Reshaping a minibinder against a bacterial resolvase HTH protein

The target was a bacterial protein annotated as containing a resolvase helix-turn-helix (HTH) domain. Its binding site ran mainly along a helical stretch where leucines, an isoleucine and a tyrosine lay among charged side chains.

Target sequence: MEKTVTLEEALRRIEELEKENAELREELEYYRNRKLSGRQKHNAKWMAIYNDFVVGYESGMTMVEIAKRNNVSERTIYRYKAYYDKLREKEE

The starting binder, with 66 residues in three helices: SELARARRAAYLTFLKRRIRRLQRRLDAAEEGSPEGERILDQLIATMEEFLRPGEESIRMLRILIQ

In silico complex, binder last:
């Protein structure tokens, strides 16, 4: 026999869920705004340098040459290499 | 039914733990990196997945007590 929810239990649960949802909606808005800001500034620049890395790397340039050309650290270029390798692994 | 409500509550708890884990991973990821962007996308999607059944639960409970 299924146990029914009392009126008092239902009202308390509604209040808890409404509070939890309201808090989560506020956090979600923060992350959506963060994503839009990142897209406009950091994601576009990151992708531009990554695309130049791909062109240079596939043309035989060294990691050092690509790093100097883009005015970034070698560590940054190796992160692009890791991303490149990950994409090729998925394709295979 | 009581079983259905219990399963939904457990699913919401699971999603909340996943959200917390993704938040920690995002904080550790390099800003602007593809990994960071992927984690941010997953976090947004998981939060949206939490809110849908949460809103449905509220609606069903309000119908129940009419």
């Amino acid at each position: 026999m299924e146990k029914t929810v009392t009126l008092e239990e239902a009202l308390r649960r509604i209040e808890e869920l409404e509070k939890e949802n309201a808090e989560l909606r506020e956090e979600l808005e923060y992350y959506r705004n963060r994503k839009l800001s990142g897209r406009q500034k950091h994601n576009a620049k990151w992708m531009a340098i990554y695309n130049d890395f791909v062109v240079g790397y596939e043309s035989g340039m060294t990691m050092v040459e690509i790093a100097k050309r883009n005015n970034v650290s070698e560590r940054t270029i190796y992160r692009y290499k890791a991303y490149y390798d990950k994409l090729r692994e998925k394709e295979e | 039914s009581e079983l259905a409500r219990a399963r939904r509550a457990a699913y919401l708890t699971f999603l909340k733990r996943r959200i917390r884990r993704l938040q920690r991973r995002l904080d550790a990821a390099e800003e602007g990196s593809p990994e960071g962007e992927r984690i941010l996308d997953q976090l947004i999607a998981t939060m949206e997945e939490f809110l849908r059944p949460g809103e449905e639960s509220i609606r069903m409970l309000r119908i129940l007590i009419q």

A script chose the replacements, and each variant was made from and compared with the best design so far, called the parent. All structures and outcomes here were computed from predictions of the interface, and none was measured.

The first variant changed leucine 26 to histidine and glutamate 55 to histidine. The binder's Leu26 had rested against the target's Tyr31 and Arg34, and Glu55 had formed a salt bridge with its Arg25. The variant ranked lower. His26 kept only Tyr31, and His55 found no steady partner. Weakening two separate contacts at once may have been the cost.

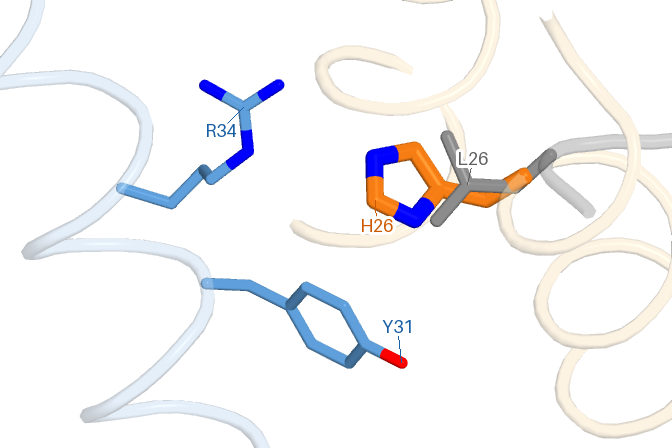
Leucine 26 to histidine near the target's Tyr31 and Arg34, with the old side chain gray, the new one orange and target residues blue. Throughout, dashed lines are the polar contacts of just the one model drawn; the discussion ignores those that don't recur across predictions.

Next came alanine 9 to histidine, glutamate 31 to histidine and arginine 38 to lysine, at binder positions with no steady hold on the target. The ranking hardly moved. His9 grazed the target's Arg13 and His31 its Arg34, probably too lightly to matter, while Lys38 stayed free.

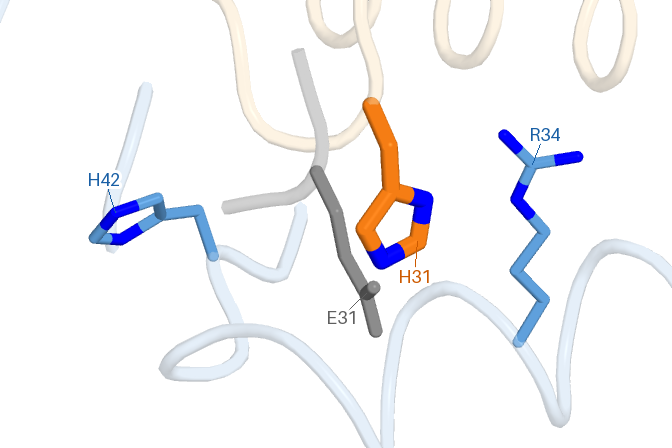
Glutamate 31 to histidine, with the target's Arg34 and His42.

Glutamate 2 to glutamine was paired with glutamate 30 to serine. The binder's Glu2 had brushed the target's Glu2 and Lys3, while Glu30, in a loop, had no lasting contact. This variant ranked level with the parent. Gln2 still brushed Lys3 and Ser30 gained nothing, suggesting that neither charge contributed much.

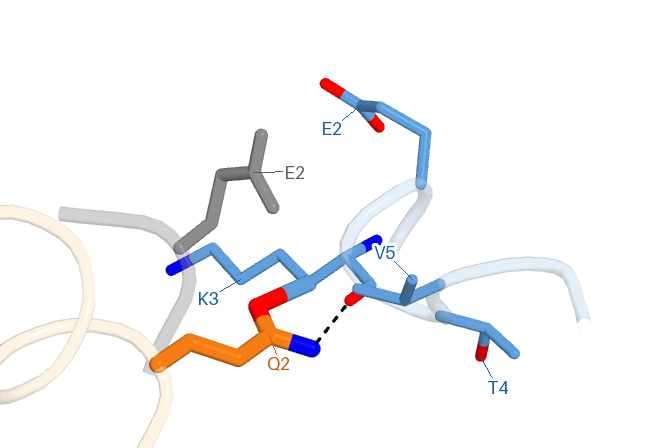
Glutamate 2 to glutamine, beside target residues Glu2 through Val5.

Another variant combined glutamate 30 to arginine, leucine 43 to serine and glutamate 55 to leucine. On the third helix, Leu43 had leaned on the target's Tyr31 and Glu55 had paired with its Arg25. It ranked about the same. Ser43 still reached Tyr31, Arg30 stayed free, and Leu55 only skimmed the target's Asn21. A new salt bridge from the binder's Glu31 to the target's Lys41 may have offset the lost one.

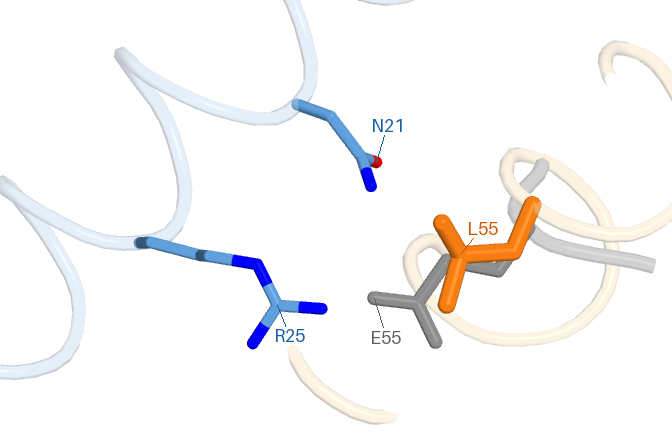
Glutamate 55 to leucine, with the target's Asn21 and Arg25.

Glutamate 30 to arginine was then tried with leucine 26 to glutamine, replacing the second-helix residue that lay against the target's Tyr31 and Arg34. The rank held steady. Gln26 kept just a faint touch on Arg34, and Arg30 had no partner. The leucine's packing therefore seemed dispensable.

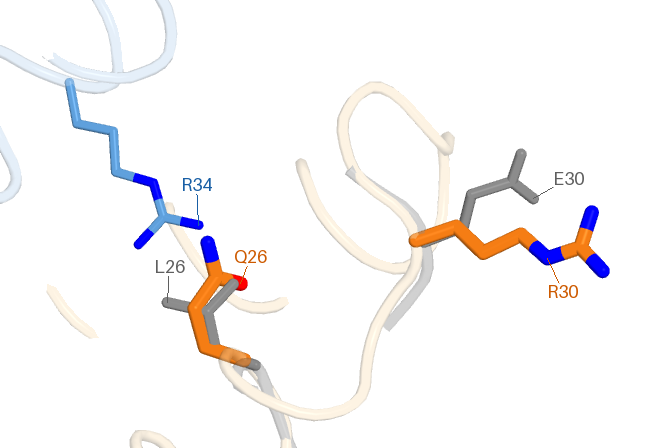
Leucine 26 to glutamine and glutamate 30 to arginine, with the target's Arg34.

Phenylalanine 50 to arginine and glycine 54 to serine altered the middle of the third helix. Phe50 had lain against the target's Glu20 and Leu24, and Gly54 had scarcely reached its Asn21. The variant ranked higher and became the parent. Arg50 kept the Leu24 contact and formed a salt bridge with Glu20, while Ser54 hydrogen-bonded to Asn21. Arginine's greasy stalk and charged tip suit such a mixed patch, though either replacement could have driven the gain. It came despite lost second-helix contacts, including the bridge from the binder's Lys16 to Glu20.

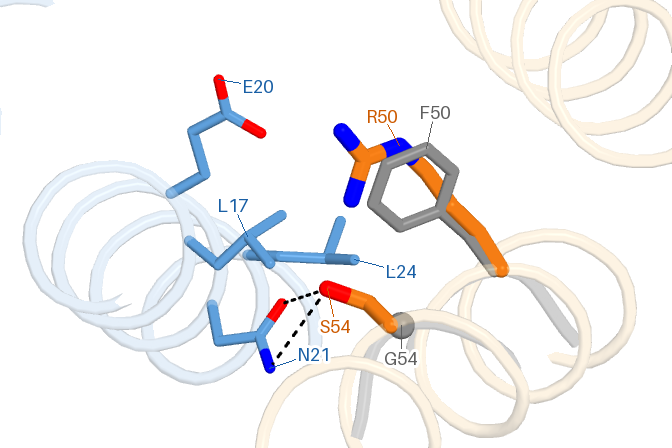
Phenylalanine 50 to arginine and glycine 54 to serine, with the target's Leu17, Glu20, Asn21 and Leu24.

On the first helix, arginine 7 to isoleucine and alanine 10 to serine replaced two residues with no steady target contact. This pair ranked higher and was carried forward. Neither new side chain held the target, but the binder's Glu2 settled against the target's Lys3, and Lys16 regained its bridge to Glu20. The benefit may have been indirect, through how the helices sat.

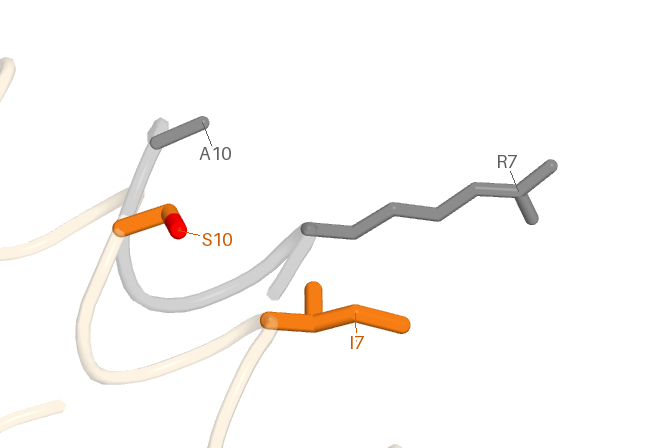
Arginine 7 to isoleucine and alanine 10 to serine, with no target residue close enough to draw.

Serine 57 to alanine was combined with leucine 61 to isoleucine. Ser57 had grazed the target's Leu17, and Leu61 had nestled against its Ala10, Arg13 and Ile14. The result ranked below the parent. Both new residues kept those partners, yet the recently gained contacts of the binder's Glu2 and Lys16 disappeared. A small shift in pose was a possible cause, since the local contacts explained little.

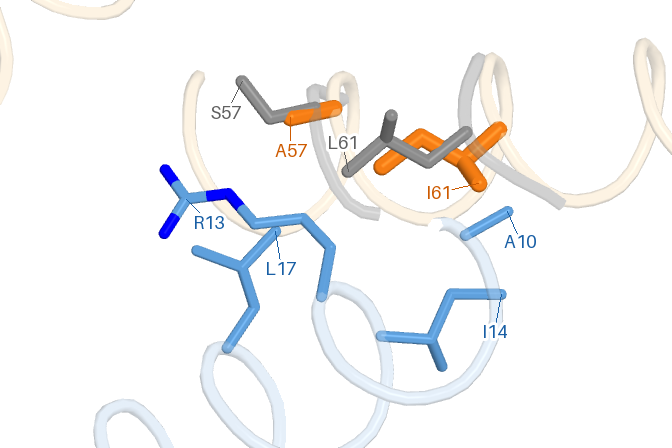
Leucine 61 to isoleucine and serine 57 to alanine, with the target's Ala10, Arg13, Ile14 and Leu17.

Tyrosine 11 to asparagine, proline 53 to arginine and isoleucine 63 to alanine all replaced residues without a stable target partner. Together they ranked higher, giving a new parent. Of the three, only Asn11 even brushed the target, at Arg13. However, the binder's Leu3 now packed against the target's Thr6 and Ala10, and Ile7 against its Glu9. Proline disrupts helical hydrogen bonding, so its removal may have helped the helices settle, but it was never tested alone.

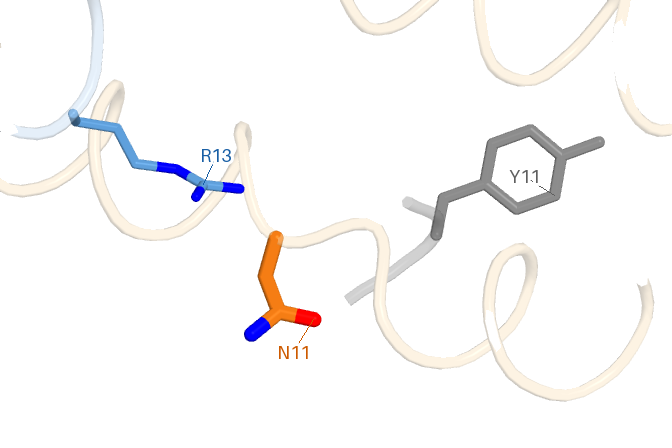
Tyrosine 11 to asparagine, with the target's Arg13.

Leucine 61 to isoleucine returned alongside glutamine 23 to glutamate. In this parent, Gln23 hydrogen-bonded to the target's Tyr31 and Arg75, and Leu61 met its Arg13 and Ile14. The ranking was essentially unchanged. Ile61 kept only Ile14. Glu23 formed a salt bridge with Arg75 but also sat near the target's Glu27, so attraction and repulsion may have cancelled.

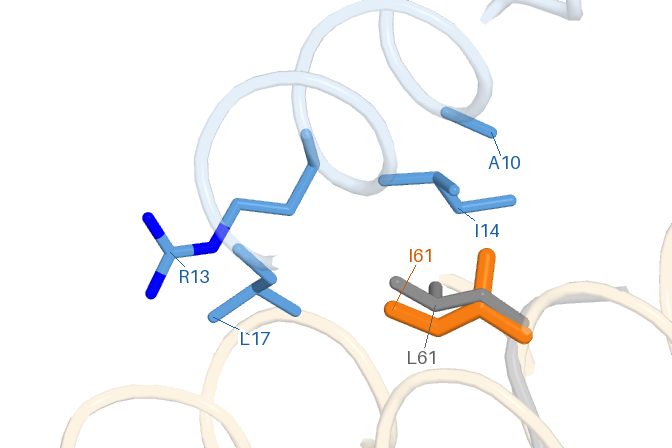
Leucine 61 to isoleucine, with the target's Ala10, Arg13, Ile14 and Leu17.

The next variant carried leucine 40 to phenylalanine, leucine 43 to methionine and glutamate 55 to aspartate. Both leucines had touched the target's Tyr31, with Leu40 also reaching Arg34 and Lys35, and Glu55 had bridged to its Arg25. It ranked lower. Met43 kept Tyr31, and Asp55 kept the bridge while adding a hydrogen bond to Asn21. Phe40, however, lost Arg34, and the binder's Leu26 lost both its partners. The bulky ring may have crowded this corner.

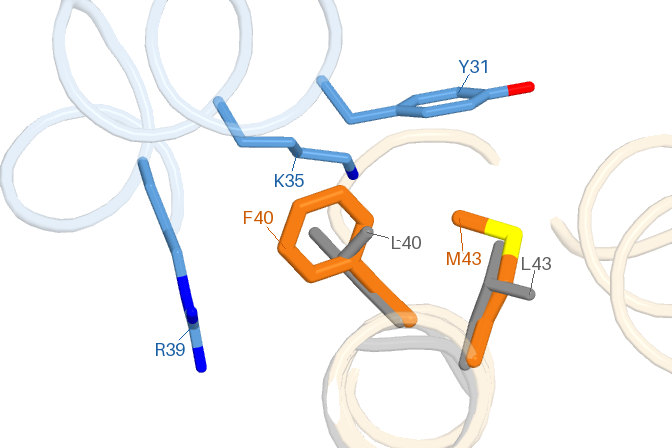
Leucine 40 to phenylalanine and leucine 43 to methionine, with the target's Tyr31, Lys35 and Arg39.

Alanine 4 to isoleucine and glutamate 31 to methionine followed. The binder's Ala4 had skimmed the target's Thr6, and Glu31 had rested on its Lys41. The variant ranked on a par with the parent. Ile4 still only skimmed Thr6, and Met31 just reached the target's Arg34, so the added hydrophobic surface apparently found little to cover.

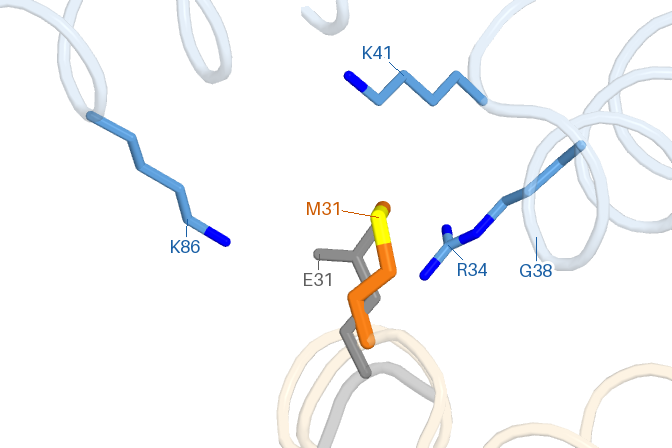
Glutamate 31 to methionine, with the target's Arg34, Gly38, Lys41 and Lys86.

Isoleucine 44 to valine was tested with leucine 43 to methionine and glutamate 55 to leucine. Ile44 had spanned the target's Leu28, Tyr31, Arg32 and Lys35, while Leu43 touched Tyr31 and Glu55 paired with Arg25. The rank stayed much the same. Val44 and Met43 held only Tyr31, and Leu55 lost the bridge. New packing of the binder's Glu48 against Arg32 may have partly compensated.

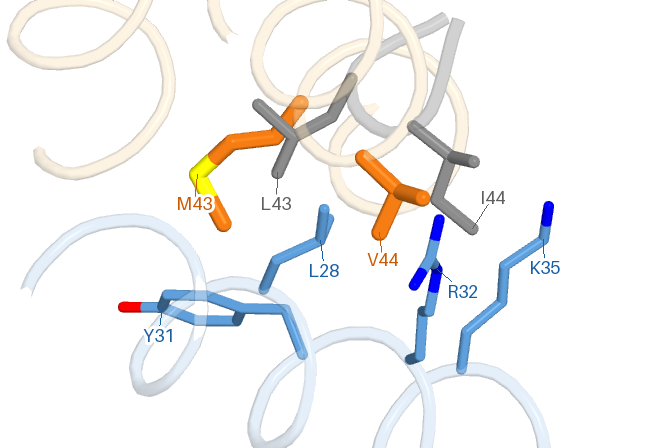
Isoleucine 44 to valine and leucine 43 to methionine, with the target's Leu28, Tyr31, Arg32 and Lys35.

Arginine 50 to leucine was paired with leucine 61 to isoleucine. Arg50 had engaged the target's Glu20 and Leu24, and Leu61 its Arg13 and Ile14. The variant ranked neither higher nor lower. Leu50 kept Leu24 and Ile61 kept Ile14. The Glu20 bridge thus seemed optional, at least with a hydrophobic residue covering Leu24.

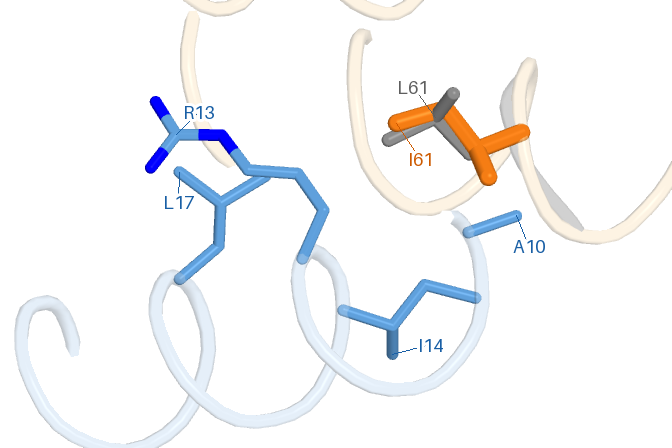
Leucine 61 to isoleucine, shown with the target's Ala10, Arg13, Ile14 and Leu17.

Then came glutamine 23 to leucine and leucine 40 to glutamate. Gln23 had hydrogen-bonded to the target's Tyr31 and Arg75, and Leu40 had lain against its Tyr31, Arg34 and Lys35. This too ranked about even. Leu23 made only glancing contact with Tyr31, whereas Glu40 packed against it and formed salt bridges with the target's Arg34 and Arg39. An acid suits that basic patch, and it may have repaid the lost hydrogen bonds.

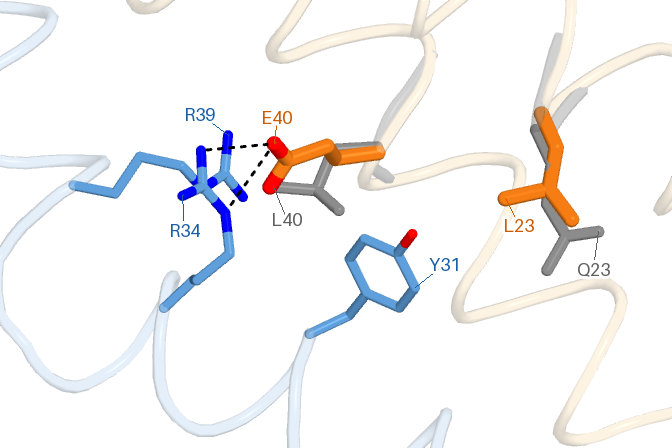
Leucine 40 to glutamate and glutamine 23 to leucine, with the target's Tyr31, Arg34 and Arg39.

Alanine 6 to valine and arginine 52 to alanine accompanied leucine 61 to isoleucine. Only Leu61 had steady target contacts, with Arg13 and Ile14. No real change in rank followed. Val6 and Ala52 stayed unengaged, and Ile61 again kept Ile14. Isoleucine had now been tolerated repeatedly, hinting that the earlier drop involved serine 57 to alanine or that particular parent.

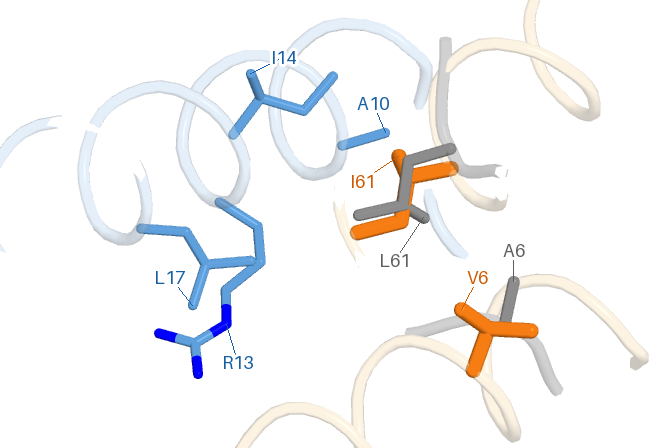
Leucine 61 to isoleucine and alanine 6 to valine, with the target's Ala10, Arg13, Ile14 and Leu17.

Serine 10 to lysine was combined with glutamine 23 to aspartate and arginine 50 to asparagine. By now Ser10 hydrogen-bonded to the target's Arg13, while Gln23 reached its Tyr31 and Arg75, and Arg50 its Glu20 and Leu24. The variant ranked lower. Lys10 lost Arg13, perhaps repelled by the like charge, and the shorter Asp23 and Asn50 kept only Tyr31 and Leu24, respectively. The combined polar losses probably added up.

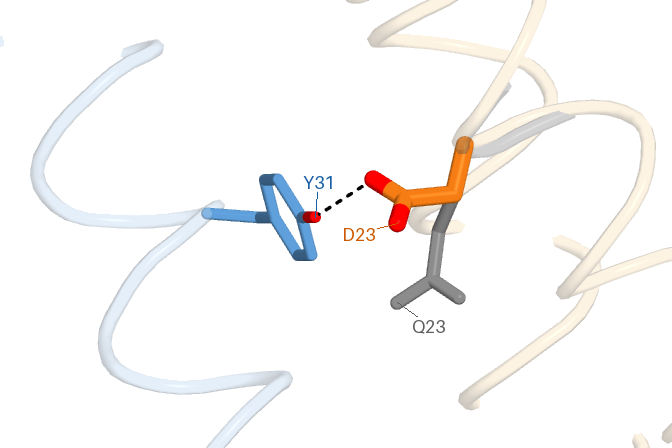
Glutamine 23 to aspartate, with the target's Tyr31.

The best design ranked far higher than the start and had a confidently predicted interface. It carried Ile7, Ser10, Asn11, Arg50, Arg53, Ser54 and Ala63.

Final sequence: SELARAIRASNLTFLKRRIRRLQRRLDAAEEGSPEGERILDQLIATMEERLRRSEESIRMLRALIQ

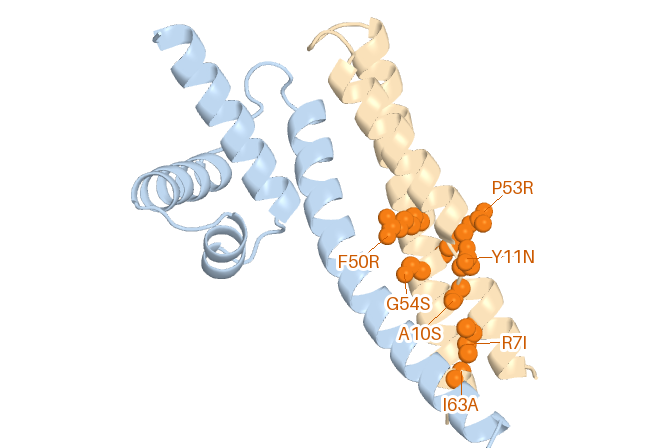
The final complex, with the target pale blue, the binder pale orange and side chains that differ from the start as orange spheres.

The predictions favored a long hydrophobic stripe on the binder's third helix. Leu40, Leu43, Ile44, Met47 and Leu51 covered the target from Asn21 to Lys35, notably Leu24, Leu28 and Tyr31, while Ile58, Leu61 and Ile65 followed it from Leu7 to Glu18. Positions 43, 44 and 61 tolerated some variation, whereas 47, 51, 58 and 65 were never varied. The first helix added Leu3 and Ile7 near the target's Ala10.

Along the edges, the favored design matched charges. The binder's Asp41, Glu48, Glu55 and Arg62 faced the target's Lys35, Arg32, Arg25 and Glu18, and its Lys16 and Arg50 faced Glu20. Small hydroxyl side chains suited binder positions 10 and 54, and glutamine suited 23. Individual salt bridges were often expendable. The predictions argued against shedding several polar contacts at once and, more tentatively, against an aromatic ring at 40, a positive charge at 10 and proline at 53.